The target was a DUF4357 domain-containing protein from Streptomyces.

Target sequence: MRRRRAPNATPGPAVPHGPLGGLLQAGLLSASTELTFHQRRANRRGRAVITAEDRLIVDGHASPSPSPSKAAEAITGNVINGWTLWHLPDGRTLDGLRREHQRDDPHN

Starting binder sequence: SKKELLKKAVKAMLKVMEKFKKENPDVSSKEPSFEDNYESLKKYLEEVENSDDDEKIEELFAEFLDQMDAFMELIKRYLAQ

Modelled complex:
Amino acid sequence: MRRRRAPNATPGPAVPHGPLGGLLQAGLLSASTELTFHQRRANRRGRAVITAEDRLIVDGHASPSPSPSKAAEAITGNVINGWTLWHLPDGRTLDGLRREHQRDDPHN
Amino acid sequence: SKKELLKKAVKAMLKVMEKFKKENPDVSSKEPSFEDNYESLKKYLEEVENSDDDEKIEELFAEFLDQMDAFMELIKRYLAQ
Repeated sequence: MRRRRAPNATPGPAVPHGPLGGLLQAGLLSASTELTFHQRRANRRGRAVITAEDRLIVDGHASPSPSPSKAAEAITGNVINGWTLWHLPDGRTLDGLRREHQRDDPHN
Repeated sequence: SKKELLKKAVKAMLKVMEKFKKENPDVSSKEPSFEDNYESLKKYLEEVENSDDDEKIEELFAEFLDQMDAFMELIKRYLAQ
């Protein structure tokens, strides 16, 4: 069990345990971050917002999605890798962000 | 047919990915989305096989090509390391 944080910290989100959890805990993603995608050839666009519980709220869908891939599937209707589809506002994909986080790992 | 062409293209891509992983055993640890893409394409092939609507097949073909663009960027990043 982790020790309690300092008292002056803003109340934290629920402990993230989904696939975005490491990025949220490292501060590389924030709750309320807007993600988008544009499938040029399929002529589809998507928008979602990351929650503090590492879920994604997809525009037009009431149920939070548990992962980037499930969030993408809610729009595309097909199985797809959401890590390479969803983009941050700065233009990086979630996959690109995850790789940047991992590049300082002293072990594979 | 376009369905058969798409099936062949997805199957070929799965084979390419299998060979790439054998030749580059660290690819999945360095690019976690490699395995995600492989598993998604396996399920995607099932979707193609179960689709008989020409309009759906055209949609799936376009989406496949969009996925290949994203995958090629992942491979470029891996090889640039």

All structures and outcomes described here were computed, not measured.

The first mutant carried S40D in the binder's second helix, where the serine had rested against target I80. Predicted binding stayed about the same, so the starting sequence remained the working design. The aspartate lay against target V79 and hydrogen-bonded to the backbone of target N81, apparently an even trade for the old contact.

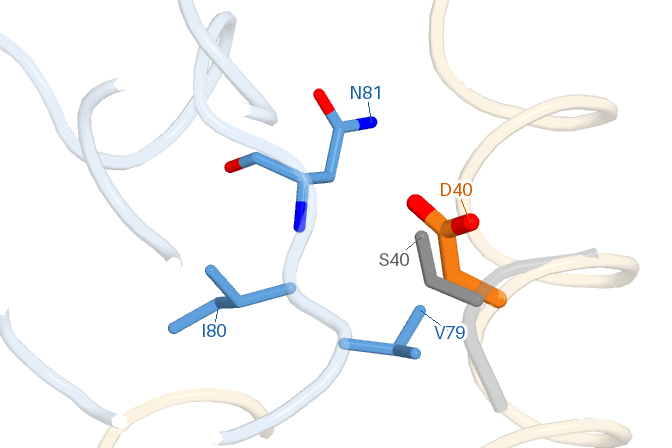
S40D is shown near target V79, I80 and N81, with the old side chain in gray, the new one in orange and the target's residues in blue. Only one of the repeated predictions is pictured each time, with dashes for its possible hydrogen bonds; the description keeps to bonds found in a majority of the models.

E63Y changed a glutamate in the binder's third helix that had hydrogen-bonded to target Q39 and N78, packed against these and I80, and formed a salt bridge with target R44. The modelled interface deteriorated, and the mutation was dropped. The mutant could not be placed reliably on the target, so its contacts were unknown. A bulky aromatic ring probably fitted poorly among these largely polar neighbours.

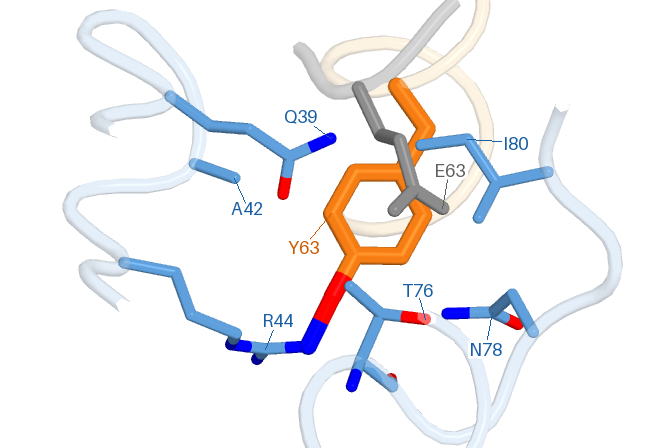
E63Y is shown among target Q39, A42, R44, T76, N78 and I80.

Farther along that helix, D69N replaced an aspartate that had formed a salt bridge with target R41. This mutant was predicted to bind more weakly and was set aside. It gave no dependable model of the complex. Asparagine has nearly the shape of aspartate but is neutral, which suggested that the negative charge mattered here.

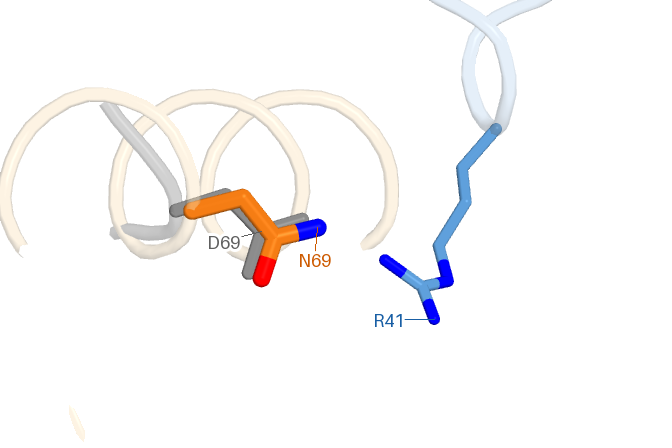
D69N is shown beside target R41.

In D66H, the original aspartate had also paired with the charge of target R41, while packing against target Q39 and R41 and hydrogen-bonding to the backbone of R41 and A42. The mutation was predicted to impair binding, and D66 stayed. No binding geometry emerged with confidence. A larger, mostly neutral ring was unlikely to replace a carboxylate that served both the arginine and the loop's backbone.

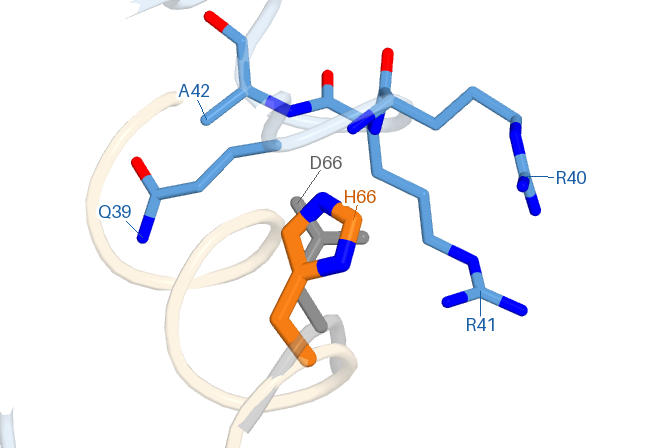
D66H is shown near target Q39, R40, R41 and A42, with the mutant laid onto the working design's pose.

Y44W enlarged an aromatic residue in the binder's second helix that had only grazed target N78 and V79. The modelled interface was essentially no better or worse, and the tyrosine was retained. Tryptophan brushed the same residues just as lightly, so its extra surface seemed to go unused. Elsewhere, binder E31 lost its packing against target R99, and binder L65 lost its backbone hydrogen bond to target R41.

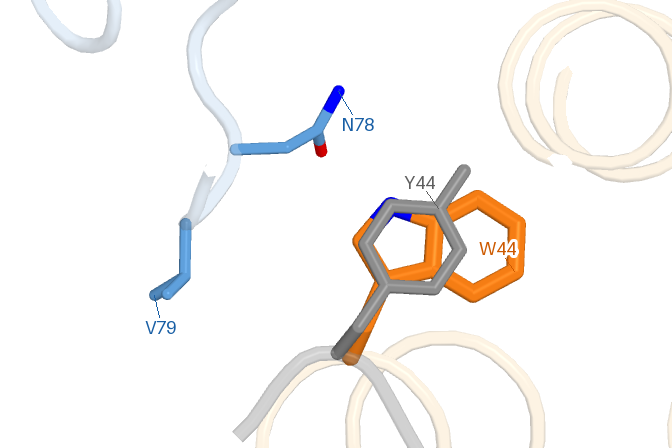
Y44W is shown next to target N78 and V79.

K30D reversed the charge of a binder loop residue that had made only glancing contact with target R99. The result was a poorer predicted binder, which was discarded. Its position on the target was uncertain, and the earlier contacts did not explain the loss, since an acid near an arginine might have been expected to help.

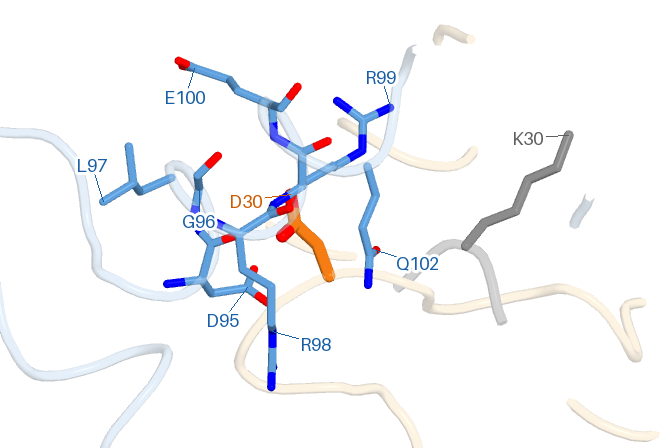
K30D is shown near target D95, R98, R99 and Q102, with the mutant superimposed on the working design's pose.

Y44F/D69W altered both the tyrosine that skimmed target N78 and V79 and the aspartate paired with target R41. Together the mutations were predicted to impair binding, and neither was kept. No trustworthy complex was available to inspect. Losing the charge at binder position 69 was a plausible cause, given D69N, but the effect of Y44F was not isolated.

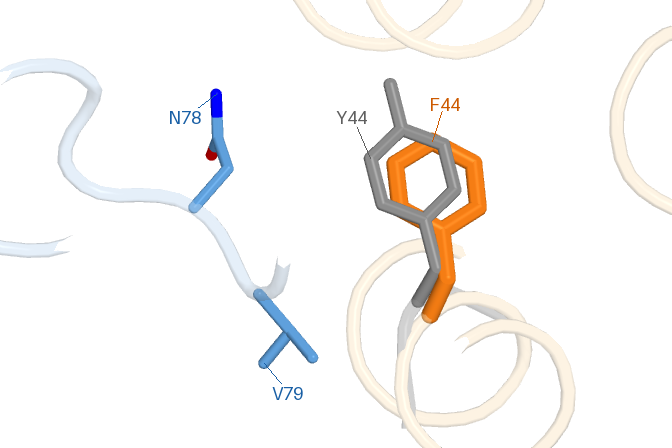
Y44F, from Y44F/D69W, is shown with target N78 and V79.

In A62G/Q67L, the alanine had sat against target R41 and A42, and the glutamine against target I80. The modelled interface deteriorated, leaving the working design as it was. The new contacts could not be established. Glycine removes a packing methyl group and tends to destabilize helices, while leucine removes a polar amide, so either mutation or both could have been responsible.

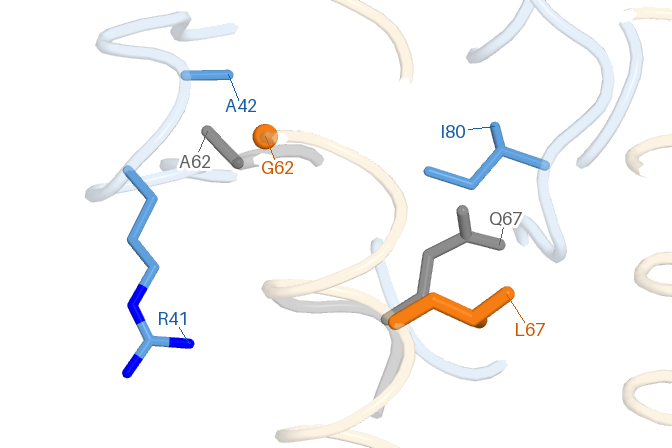
A62G/Q67L is shown with target R41, A42 and I80.

E47N/L65D replaced a glutamate that had touched target N78 and a leucine that had leaned on target R41 and hydrogen-bonded to it through the backbone. Predicted binding hardly moved, and the pair was not adopted. Binder N47 hydrogen-bonded to target N78, binder D65 still lay against target R41, and binder S40 gained contact with target V79. However, binder K56 lost its hydrogen bond to target N78, and binder E63 no longer packed against target I80. The gains and losses may have cancelled.

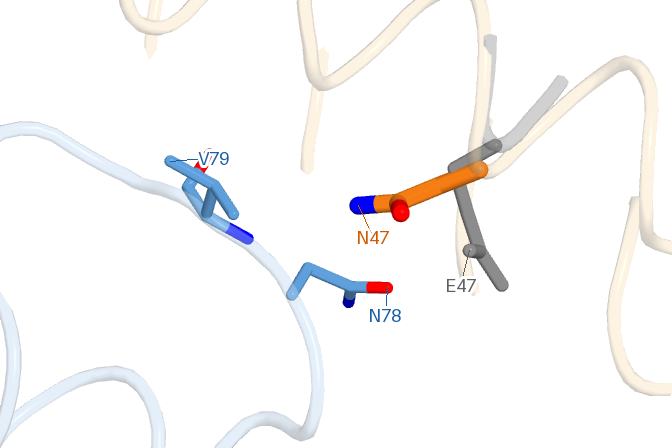
E47N, from E47N/L65D, is shown beside target N78 and V79.

E63T/R77F changed the glutamate held among target Q39, R44, N78 and I80, along with an arginine that had formed a salt bridge with target D95 while lying against the like-charged target R99. This was a comparable predicted binder, so the working design stood. Binder T63 only brushed target Q39, A42, R44 and N78, binder F77 rested on target R99, and the hydrogen bond from binder K56 to target N78 disappeared. Position 63 seemed to tolerate a small residue better than tyrosine, although relief of charge repulsion at position 77 could have masked a cost.

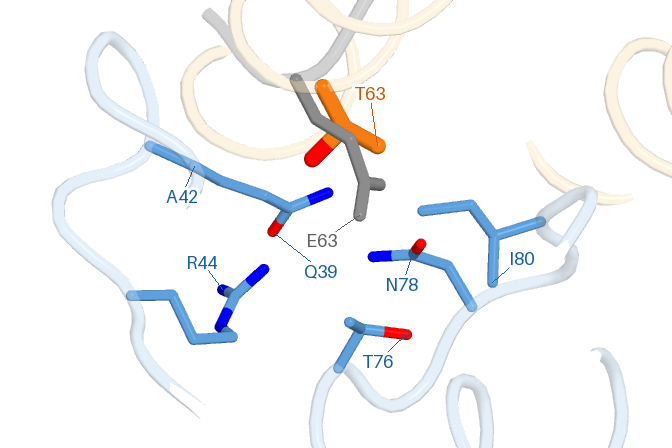
E63T, from E63T/R77F, is shown among target Q39, A42, R44, T76, N78 and I80.

D66F returned to the aspartate that had engaged target Q39, the charge of R41 and the backbone of R41 and A42. The mutant was predicted to bind more weakly and was not carried forward. Like D66H, it had no reliable placement. Both results suggested that this target loop preferred a compact acid to a ring.

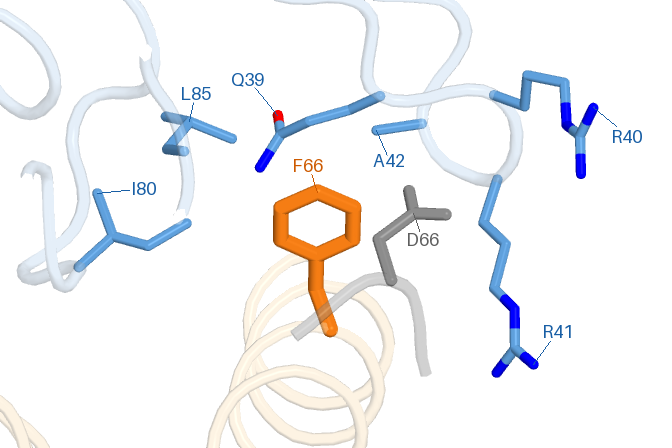
D66F is shown with target Q39, R40, R41, A42, I80 and L85.

N37D/E63D added a charge where the asparagine had touched and hydrogen-bonded to target N81, and shortened the glutamate that met target Q39, R44, N78 and I80. The modelled interface improved, and this mutant became the working design. Binder D37 kept the contacts with target N81. Binder D63 kept the hydrogen bonds to target Q39 and N78 and the salt bridge with target R44, but gave up the glutamate's packing.

Nearby, binder Y44 now packed against target V79 and binder Q67 hydrogen-bonded to that valine's backbone, while binder K56 lost its bond to target N78. The shorter acid may have let the target loop settle closer, but neither mutation was tested alone, so the credit belonged to the pair.

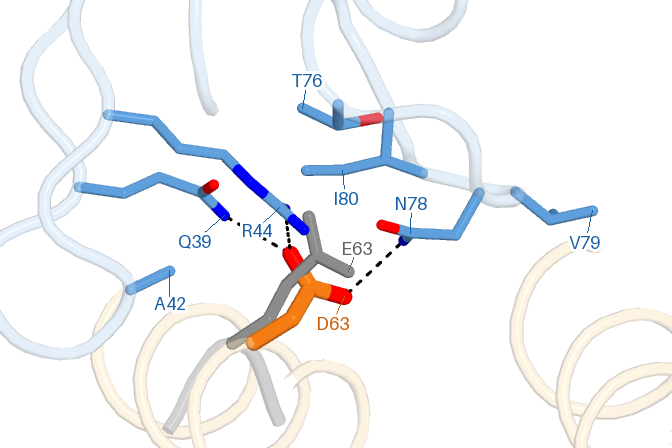
E63D, from N37D/E63D, is shown among target Q39, A42, R44, T76, N78, V79 and I80.

On this background, Y44N replaced the tyrosine now resting against target V79. The mutant was predicted to bind much more tightly and took over as the working design. Binder N44 hydrogen-bonded to the backbone of target V79. Binder D36 and D63 gained packing against target N81 and I80, respectively, and binder K56 recovered its bond to target N78. In exchange, binder S33 stopped packing against target D95, and binder E47 lost contacts with target N78 and the V79 backbone.

Tryptophan had achieved little here in the starting design. A small amide able to pair with exposed backbone probably suited this target loop better than aromatic bulk did.

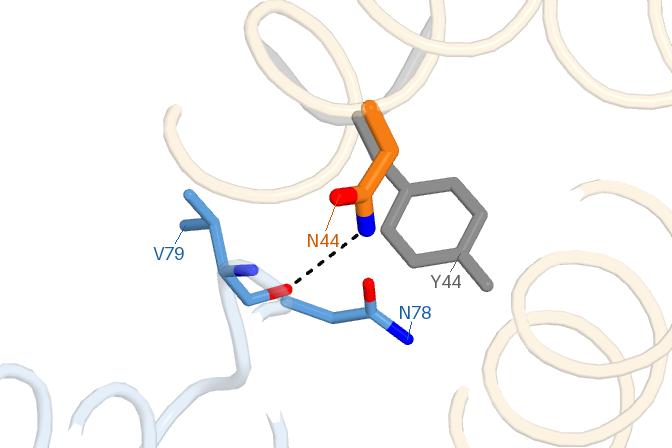
Y44N is shown next to target N78 and V79.

E59S removed a glutamate in the binder's third helix that had formed a salt bridge with target R44. The mutation was predicted to improve binding and joined the working design. The serine hydrogen-bonded to target N78 instead. Because binder D63 already paired with target R44, the old salt bridge may have been worth less than another short polar link to the loop.

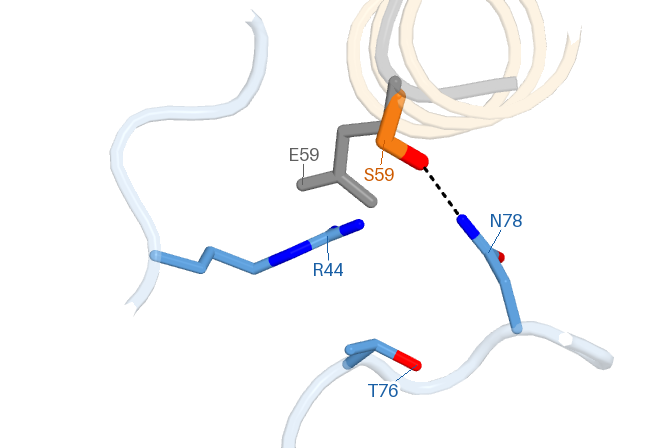
E59S is shown with target R44, T76 and N78.

A62D put an acid in place of the alanine nestled against target R41 and A42. Predicted binding was essentially unchanged, and the alanine stayed. The aspartate packed against target R41 without forming a salt bridge, and no longer packed against A42. With binder D66 and D69 already near that arginine, another acid perhaps had little to add.

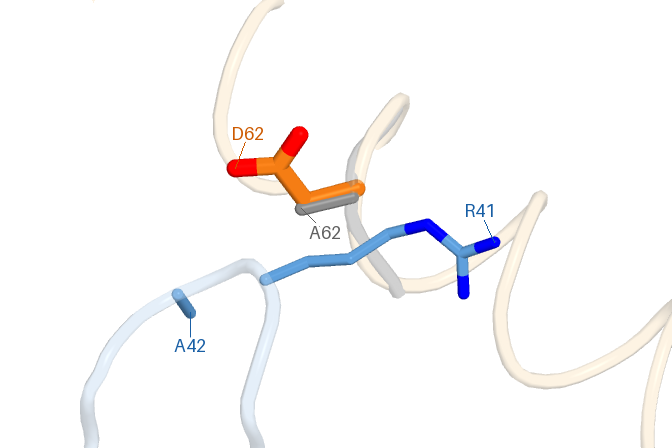
A62D is shown beside target R41 and A42.

D36W/D63Y exchanged two binder aspartates for aromatic residues. D36 had touched target N81 and formed a salt bridge with target R98, while D63 had bonded to target Q39, N78 and R44 and rested on I80. This was a far poorer predicted binder and was rejected. No credible arrangement of the complex was obtained. The loss agreed with the earlier result for tyrosine at position 63, and removing the salt bridge to target R98 may have added to it, but the two effects could not be separated.

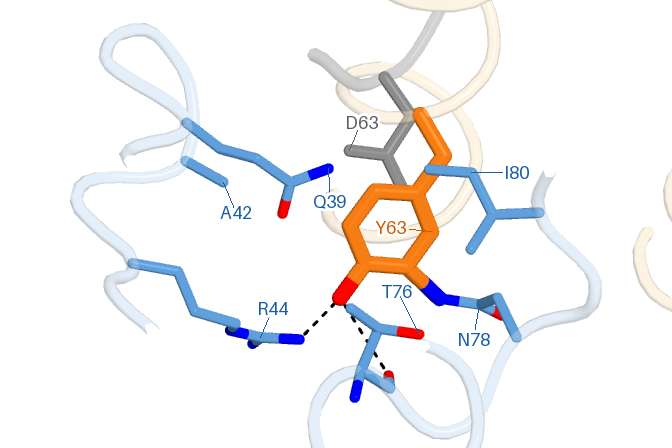
D63Y, from D36W/D63Y, is shown among target Q39, A42, R44, T76, N78 and I80.

The best design overall carried N37D/Y44N/E59S/E63D. It was a far better predicted binder than the starting sequence, and its interface was modelled with confidence.

Final binder sequence: SKKELLKKAVKAMLKVMEKFKKENPDVSSKEPSFEDDYESLKKNLEEVENSDDDEKIESLFADFLDQMDAFMELIKRYLAQ

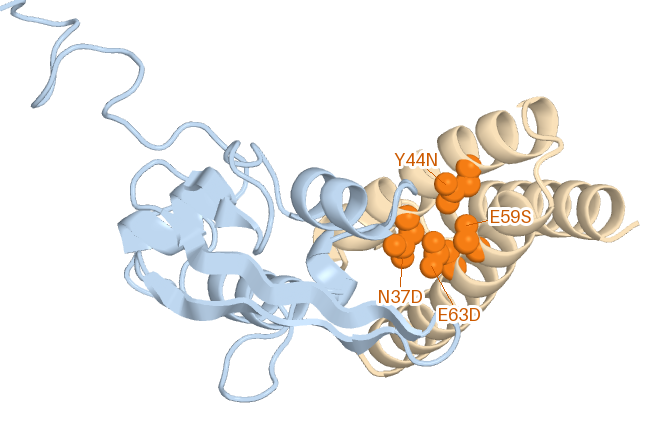
The whole final complex is shown with the target in pale blue, the binder in pale orange and the side chains that differ from the start as orange spheres.

Against this target, the predictions favored compact acids facing the arginines. Binder D66 and D69 paired with target R41, and every mutant that replaced either fared worse. Binder D63 paired with target R44 while hydrogen-bonding to target Q39 and N78. Binder D36 and R77 formed salt bridges with target R98 and D95, respectively, though neither was tested alone.

Along the target loop from N78 to N81, the predictions favored short hydrogen-bonding side chains: binder N44 for the V79 backbone, binder S59 for N78 and, with support only from a double mutant, binder D37 for N81. Alanine sufficed at binder position 62. The models argued against rings at binder positions 63 and 66, loss of charge at 69, aspartate at 30 and the A62G/Q67L combination, and no mutant that introduced an aromatic side chain improved predicted binding.